# A minibinder against the bacterial hydrolase TatD

Target, TatD: MKYIDTHSHLYERKFKEDLADVLQRMEDKDVSAIVIGVSLETSKQAVELARNNKRVVGATIGVHPTDTNEKFEAVDYAPLLGEQVVGVGECGFDYYRSPKEDVYVHQREVFEAQVVFASENDLPLMLHVRPSKGSVDAHEDALEVLKIYQKEYGNTVRGNVHFYTSTKEIAREYVSLGFTIAFPGVITFAPDLHDVVRDVPLDMMLAETDAPYAAPVPHRGKRNEPIFVIDTIKAIADIRGEDFEQVAEQLTKNAKTVFLSDKSA

Starting binder: RSSNSEEDLKILLEALADAAKEQGKDAEELAEQFAEVFAKKMAQGEDPADIMIDFYLDNGLQILKGYLDVIAMFI

Predicted structure:
Amino acid sequence: MKYIDTHSHLYERKFKEDLADVLQRMEDKDVSAIVIGVSLETSKQAVELARNNKRVVGATIGVHPTDTNEKFEAVDYAPLLGEQVVGVGECGFDYYRSPKEDVYVHQREVFEAQVVFASENDLPLMLHVRPSKGSVDAHEDALEVLKIYQKEYGNTVRGNVHFYTSTKEIAREYVSLGFTIAFPGVITFAPDLHDVVRDVPLDMMLAETDAPYAAPVPHRGKRNEPIFVIDTIKAIADIRGEDFEQVAEQLTKNAKTVFLSDKSA
Amino acid sequence: RSSNSEEDLKILLEALADAAKEQGKDAEELAEQFAEVFAKKMAQGEDPADIMIDFYLDNGLQILKGYLDVIAMFI
Repeated sequence: MKYIDTHSHLYERKFKEDLADVLQRMEDKDVSAIVIGVSLETSKQAVELARNNKRVVGATIGVHPTDTNEKFEAVDYAPLLGEQVVGVGECGFDYYRSPKEDVYVHQREVFEAQVVFASENDLPLMLHVRPSKGSVDAHEDALEVLKIYQKEYGNTVRGNVHFYTSTKEIAREYVSLGFTIAFPGVITFAPDLHDVVRDVPLDMMLAETDAPYAAPVPHRGKRNEPIFVIDTIKAIADIRGEDFEQVAEQLTKNAKTVFLSDKSA
Repeated sequence: RSSNSEEDLKILLEALADAAKEQGKDAEELAEQFAEVFAKKMAQGEDPADIMIDFYLDNGLQILKGYLDVIAMFI
């Protein structure tokens, strides 16, 4: 696998008609993907995709902070565990759609349950963190929880911050806890993120599409898909002034270290 | 469902007005144009996040960190 898209939702309705073609393009470009669950139902779908498709190299299982009012019950998710499950998530905090005061207690409870489940099963976290408008509050809250549980569970509390849009200072805090920072195709048209792309250590960086959403330049106007992670990787290399092949090799190594270390030991 | 679409449009129009003011653009003119484009592209099945991204790019608006969280709200 030459390239790894670390965050995609290939079970989404937008892929229903041509998923076989999407998978064939991934084969042709040597792209592999991790498919991300956001609820019990989509977690099952992600595992099914990983089981049935070689280019889907893993699935995450979890509950997204905004998609439900449901709790995370380990008894419902434990039956999904197996070689296809490479992480727990998408989980974390989202104060953008709903004010923090309305959602914090519930989101923290659900997030902590997933941190415990991930740590007990030695699985990395796939984090979704969106602060209130003009704030970093959700990142501060996520970092607080991660620090508390690292004191108890050590380095089994590990993972990745998906679709990173915050400051280089916040990114440095996650990196100091051993968490990777993932950049989506948005970096091809949002230059305000370039200072963060330059600052994050390359060995702590991932690339993603978040397909079907937010396709990179030059693919604006198209549905995003895993093969467009190559365009995001090119942008990372260009922004950093570094060699494309060296950057691509390192990002693939990073993704394997975080999510795929038990495969092909 | 129209109420969710109206709420989404309201959130996007507020973000657009902020971006237009910050970048010295006519917020009222852009809001009228966006509302029309949004209605048309939603009817075509396009995603709200992508509609917003393309509208900013087509109208010379920079997509700054503060507006990325609005985009991420839909994904």

All the structures and binding effects described here come from computation, and none has been measured.

## Binder helix 4 and the loop before it

It seems from the prediction that the Lys65Tyr variant binds about as strongly as the starting design. The binder's loop lysine lies against target Asp192 and Leu193 and forms a salt bridge with Asp195. Tyrosine gives up Leu193 and the bridge, keeps the backbone hydrogen bond to Asp192, and hydrogen-bonds to the backbone of target Ser166 and Thr167. The trade presumably evens out, and lysine stays.

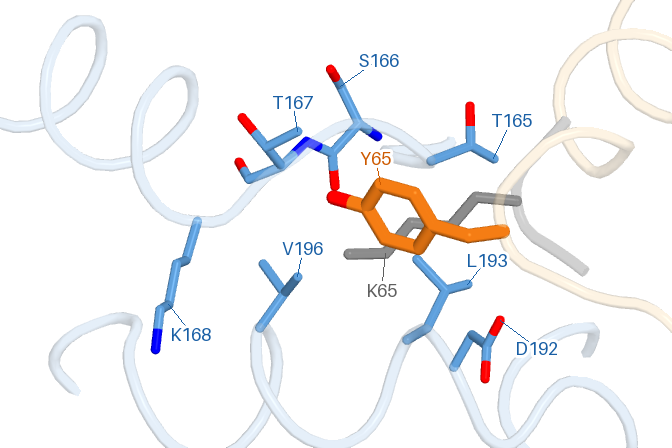
Lys65Tyr near target Ser166, Thr167 and Asp192, with the old side chain gray, the new one orange and target residues blue. Each close-up shows one of several predicted models, with close polar atoms joined by dashes; only those that persist from model to model count as bonds in the text.

After Met73Thr, the binder shows a predicted gain in affinity. Both side chains rest on target Tyr96 and Arg97 from helix 4, but threonine adds a hydrogen bond to target Asp94, and its backbone bonds to Arg97. A short hydroxyl-bearing residue probably suits this polar spot better than a flexible thioether. This becomes the best design so far.

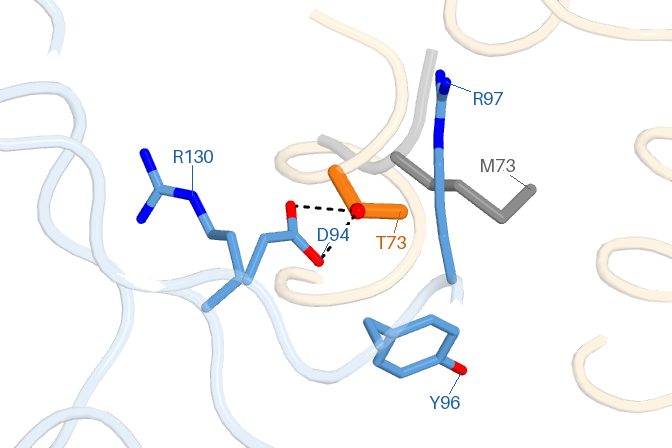
Met73Thr with target Asp94, Tyr96 and Arg97.

I'd call Asp50Glu with Asp69Glu and Phe74Gln a heavy loser for predicted binding. No reliable complex emerges, so we have only the old contacts. Binder Asp50, in helix 3, holds target Arg220 and the Ala214 backbone; Asp69 hydrogen-bonds to target Thr165; Phe74 leans on target Arg97. Longer acids may overshoot their partners, but I can't apportion the blame.

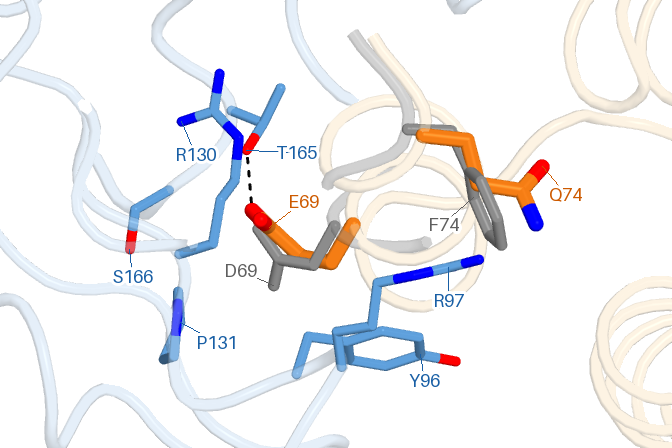
Asp69Glu and Phe74Gln near target Tyr96, Arg97 and Thr165.

The variant combining Asp50Pro, Lys65Glu and Asp69Ala loses a great deal of predicted affinity, again without a trustworthy placement. Proline removes the acid facing target Arg220 and may strain helix 3, glutamate puts like charge near target Asp195, and alanine cannot bond to target Thr165. Any of these could be responsible.

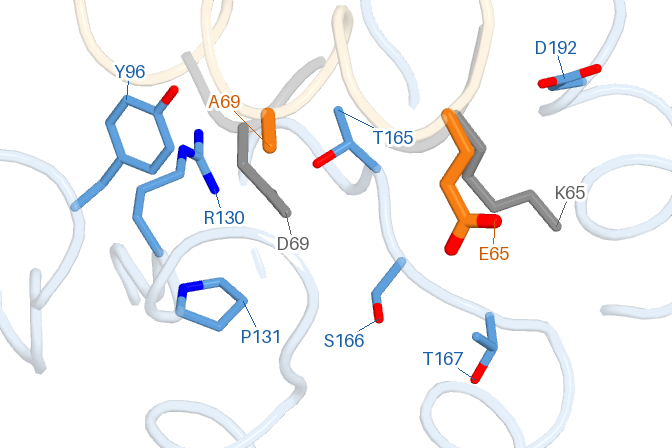
Lys65Glu and Asp69Ala near target Tyr96, Thr165 and Asp192.

## The binder's N-terminus and central loop

The Arg1Gln variant seems, in the model, to bind about as strongly as the best design so far. The terminal arginine hydrogen-bonds to target His9 and pairs with Glu90, whereas glutamine only grazes target Tyr213. Perhaps contacts from a mobile chain end are worth little. Arginine is kept.

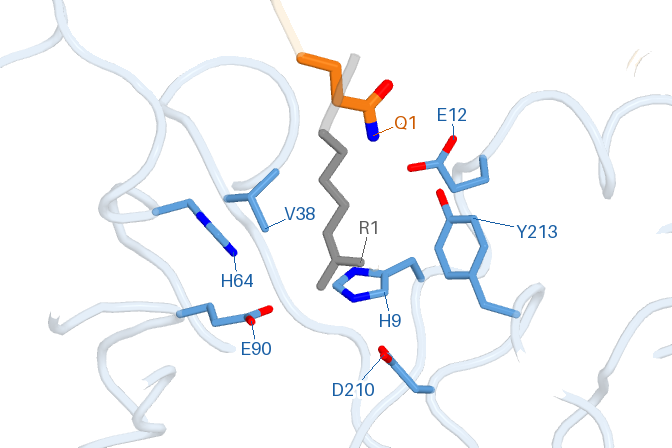
Arg1Gln with target His9, Glu90 and Tyr213.

After Ser3Gly and Asp47His, predicted affinity rises, and both swaps are carried forward. Binder Ser3 had no lasting contact, and glycine just brushes target Arg97. In the central loop, histidine keeps the aspartate's packing on target Tyr213 but drops its salt bridge to Lys14, which now bonds to the backbone of binder Gly45. Binder Arg1 also reaches target His64 and Arg97. Either swap could be helping these loops settle.

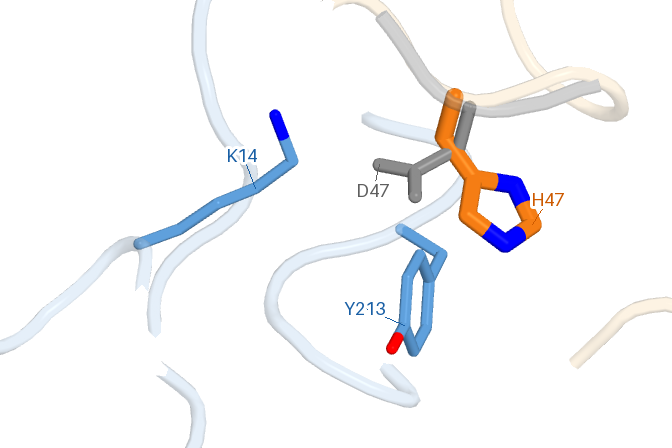
Asp47His with target Lys14 and Tyr213.

## Helix 4 and its flanking loops

I'd call Ile63Phe with Gly66Leu a big loser for modelled binding. Binder Ile63 sits on target Phe189 and Ala190, while Gly66 has no steady partner. Neither replacement holds a contact, and binder Lys65, Leu68 and Asp69 each lose some packing. The loop leading into helix 4 appears to be displaced, though this pair can't tell us by which swap.

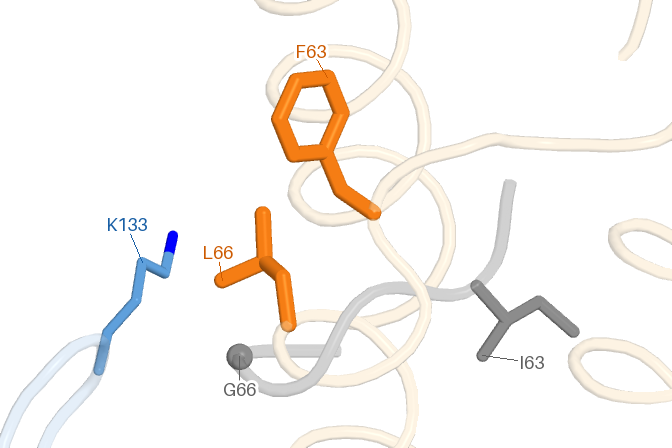
Ile63Phe and Gly66Leu with target Lys133, the old binder overlaid on the new pose.

The Asp69Asn variant loses predicted affinity sharply and gives no dependable complex. At the start of helix 4, the aspartate packs against target Tyr96 and Pro131 and hydrogen-bonds to Thr165. Asparagine is almost the same shape, but neutral, with a hydrogen-bond donor replacing one oxygen. I infer that this site needs the carboxylate itself.

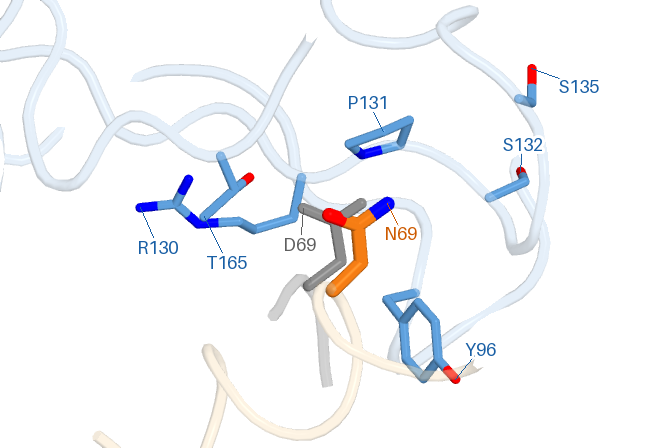
Asp69Asn near target Tyr96, Pro131 and Thr165, the variant overlaid on the earlier design's pose.

It seems that the Gly66Leu and Ile75Val variant binds far less strongly than the best design so far, with no convincing pose predicted. The binder's terminal Ile75 lies against target Phe163, Asp210 and Tyr213, and valine is one carbon smaller. Gly66 has no target contact to lose, but glycine allows backbone turns that leucine resists. The two effects aren't separable here.

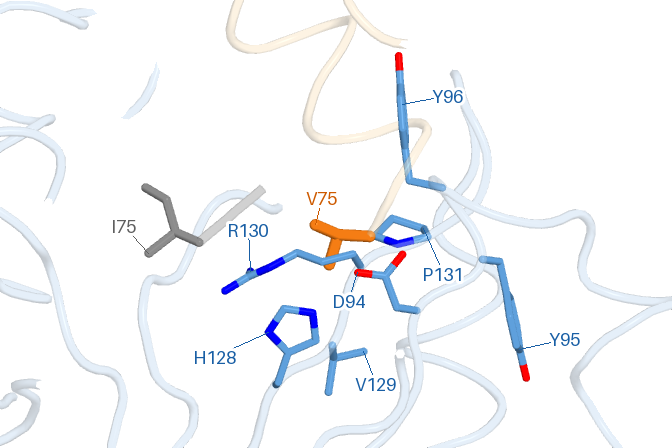
Ile75Val near target Tyr96, His128 and Arg130, the variant overlaid on the earlier design's pose.

After Glu14Ser, Val70Ala and Ile75Val, the binder shows a computed gain in affinity, and all three are kept. In helix 1, serine hydrogen-bonds to target Lys133, where glutamate had no steady contact. Ala70 still touches target Tyr96, and Val75 retains Phe163 and Tyr213 while releasing Asp210. Binder Ile11 picks up Tyr96, and the Ala72 backbone bonds to target Arg130. Smaller residues may allow closer seating. Valine is evidently tolerated here, which points suspicion at Leu66 in the previous variant.

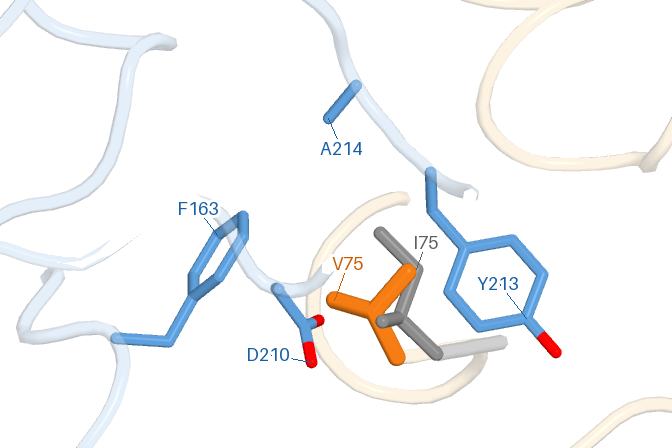
Ile75Val with target Phe163, Asp210 and Tyr213.

## Around target Arg220 and Phe189

I'd call Asp50Ile a major loser for predicted binding. The aspartate forms a salt bridge with target Arg220 and accepts a hydrogen bond from the Ala214 backbone. Isoleucine can do neither and only skims target Pro212 and Ala214. Arg220 takes up with binder Leu57 and Asp58 and leaves Ile53. That new salt bridge to Asp58 apparently cannot replace a precisely placed acid at position 50.

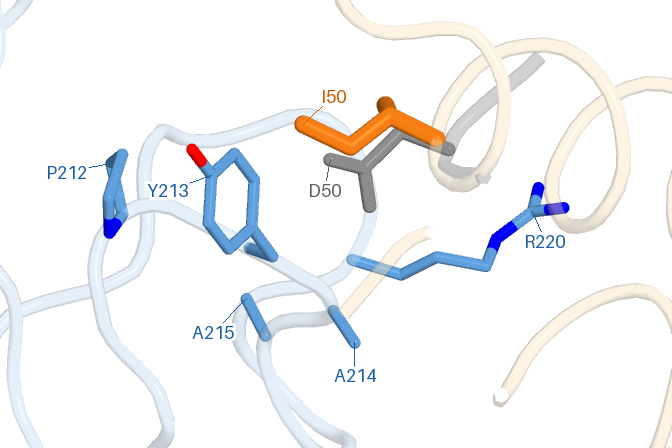
Asp50Ile with target Pro212, Ala214 and Arg220.

The Ile63Phe and Phe74Met variant gains predicted affinity and becomes the best design so far. This time binder Phe63 sits on target Phe189 and Ala190, plausibly offering that hydrophobic patch a broader face than isoleucine. Met74 hardly reaches target Arg97, on which phenylalanine had packed. Binder Leu57 moves from Phe189 to Arg220, and Val75 regains target Asp210. Neither swap can claim the gain alone, but Phe63 can be accommodated with Gly66 in place.

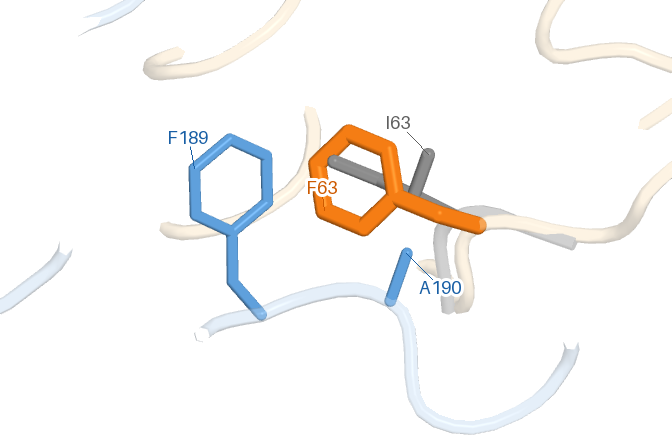
Ile63Phe with target Phe189 and Ala190.

The His47Phe and Asp50Trp variant seems, by computation, to bind far less strongly, and it finds no credible pose. Phenylalanine might still pack on target Tyr213 as histidine does, but bulky tryptophan erases the carboxylate serving target Arg220 and Ala214. Given the isoleucine result, I suspect position 50.

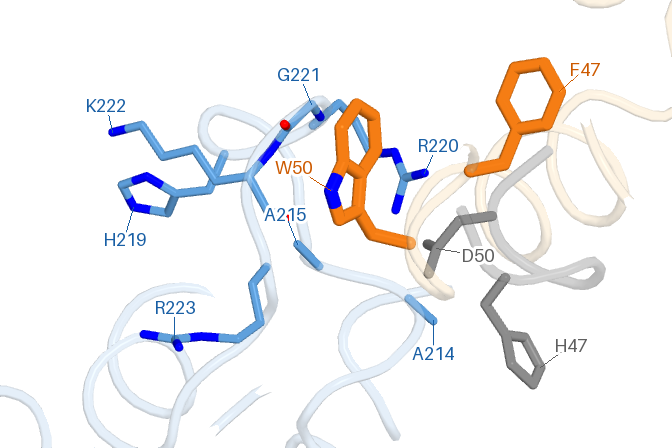
His47Phe and Asp50Trp near target Ala214 and Arg220, the variant overlaid on the earlier design's pose.

After Asp54Glu and Ala70Gln, predicted affinity falls. In helix 3, Glu54 keeps the salt bridge to target Arg220 and adds a hydrogen bond to the Gly221 backbone, while Gln70 packs on target Tyr96 as alanine did. Binder Asp58 also pairs with Arg220, but Asp50 loses its bridge and Ile53 its packing there. The longer acid may draw the arginine away from better partners, although glutamine could contribute too.

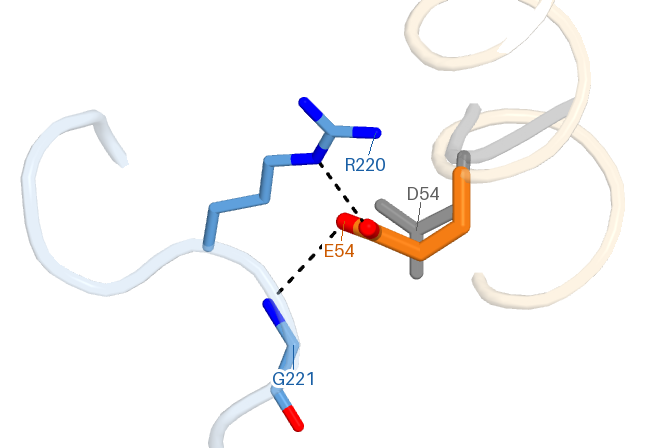
Asp54Glu with target Arg220 and Gly221.

## The loop before helix 4

I'd call Gly66Leu on its own a loser for predicted binding. Glycine only grazes target Gly134, whereas leucine packs on Lys133, and binder Lys65 gains target Ser166. Added contacts don't explain a loss. Since every variant carrying Leu66 fares worse, I infer that the loop needs glycine's backbone freedom or small size.

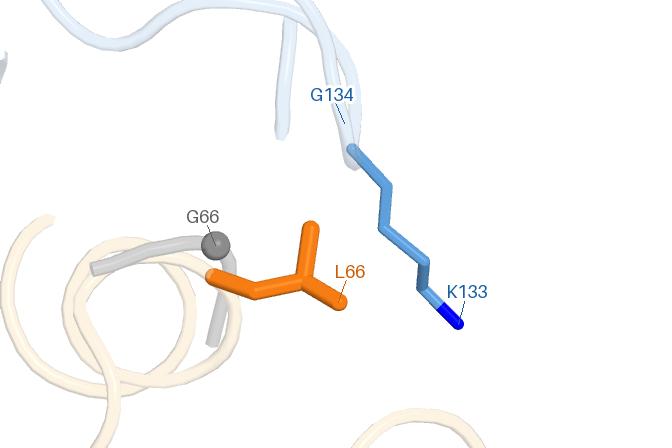
Gly66Leu with target Lys133 and Gly134.

The Ser2Thr and Lys65Trp variant loses modelled affinity. Binder position 2 is marginal either way, just brushing target Arg97. Tryptophan spreads over target Ser166, Thr167, Asp192 and Val196, but forfeits the Asp195 salt bridge and the hydrogen bonds to Asp192, and binder Leu64 slips off Asp192. Tyrosine lost the bridge without cost while keeping the backbone bond and adding others, so missing hydrogen bonds are the likelier problem.

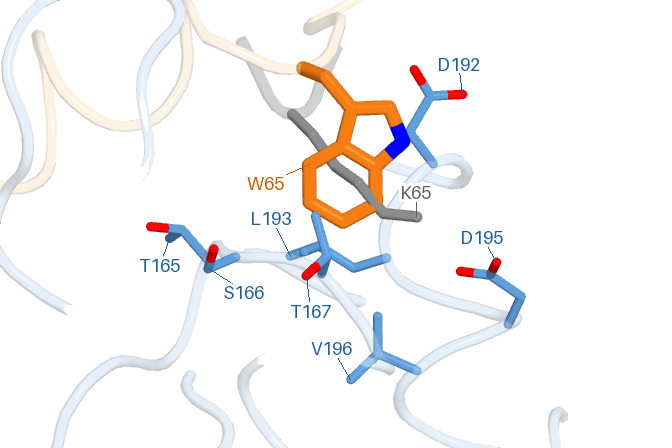
Lys65Trp with target Ser166, Asp192, Asp195 and Val196.

## What TatD wants from a binder

The best design overall is the Ile63Phe and Phe74Met variant, which also carries Ser3Gly, Glu14Ser, Asp47His, Val70Ala, Met73Thr and Ile75Val. It is predicted to bind far better than the start, with a confidently modelled interface.

Final binder: RSGNSEEDLKILLSALADAAKEQGKDAEELAEQFAEVFAKKMAQGEHPADIMIDFYLDNGLQFLKGYLDAIATMV

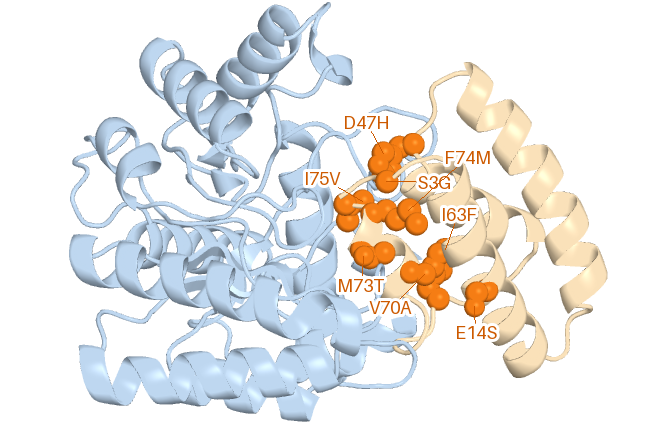
The whole final complex, with the target pale blue, the binder pale orange and side chains that differ from the start as orange spheres.

The predictions favor aspartate at binder position 50, facing target Arg220 and the Ala214 backbone, and at 69, facing Thr165. A single swap at either is very costly. They also favor glycine at 66 and threonine at 73, where a hydroxyl reaches target Asp94. Position 65 takes lysine or tyrosine, both of which hydrogen-bond to the target.

Around these, the favored design places hydrophobic binder residues on target aromatics: Ile53 and Phe63 on Phe189, Ile11 and Ala70 on Tyr96, and Val75 on Phe163 and Tyr213. Binder acids Asp8, Asp18 and Asp54 meet target Arg97, Lys133 and Arg220. These positions were either unchanged or swapped only in combination, so their individual worth is less certain.

The predictions argue against hydrophobic residues at 50, an amide at 69 and leucine at 66, and more tentatively against a longer acid at 54 or tryptophan at 65. Extra contact is not enough, especially when it disturbs the polar anchors.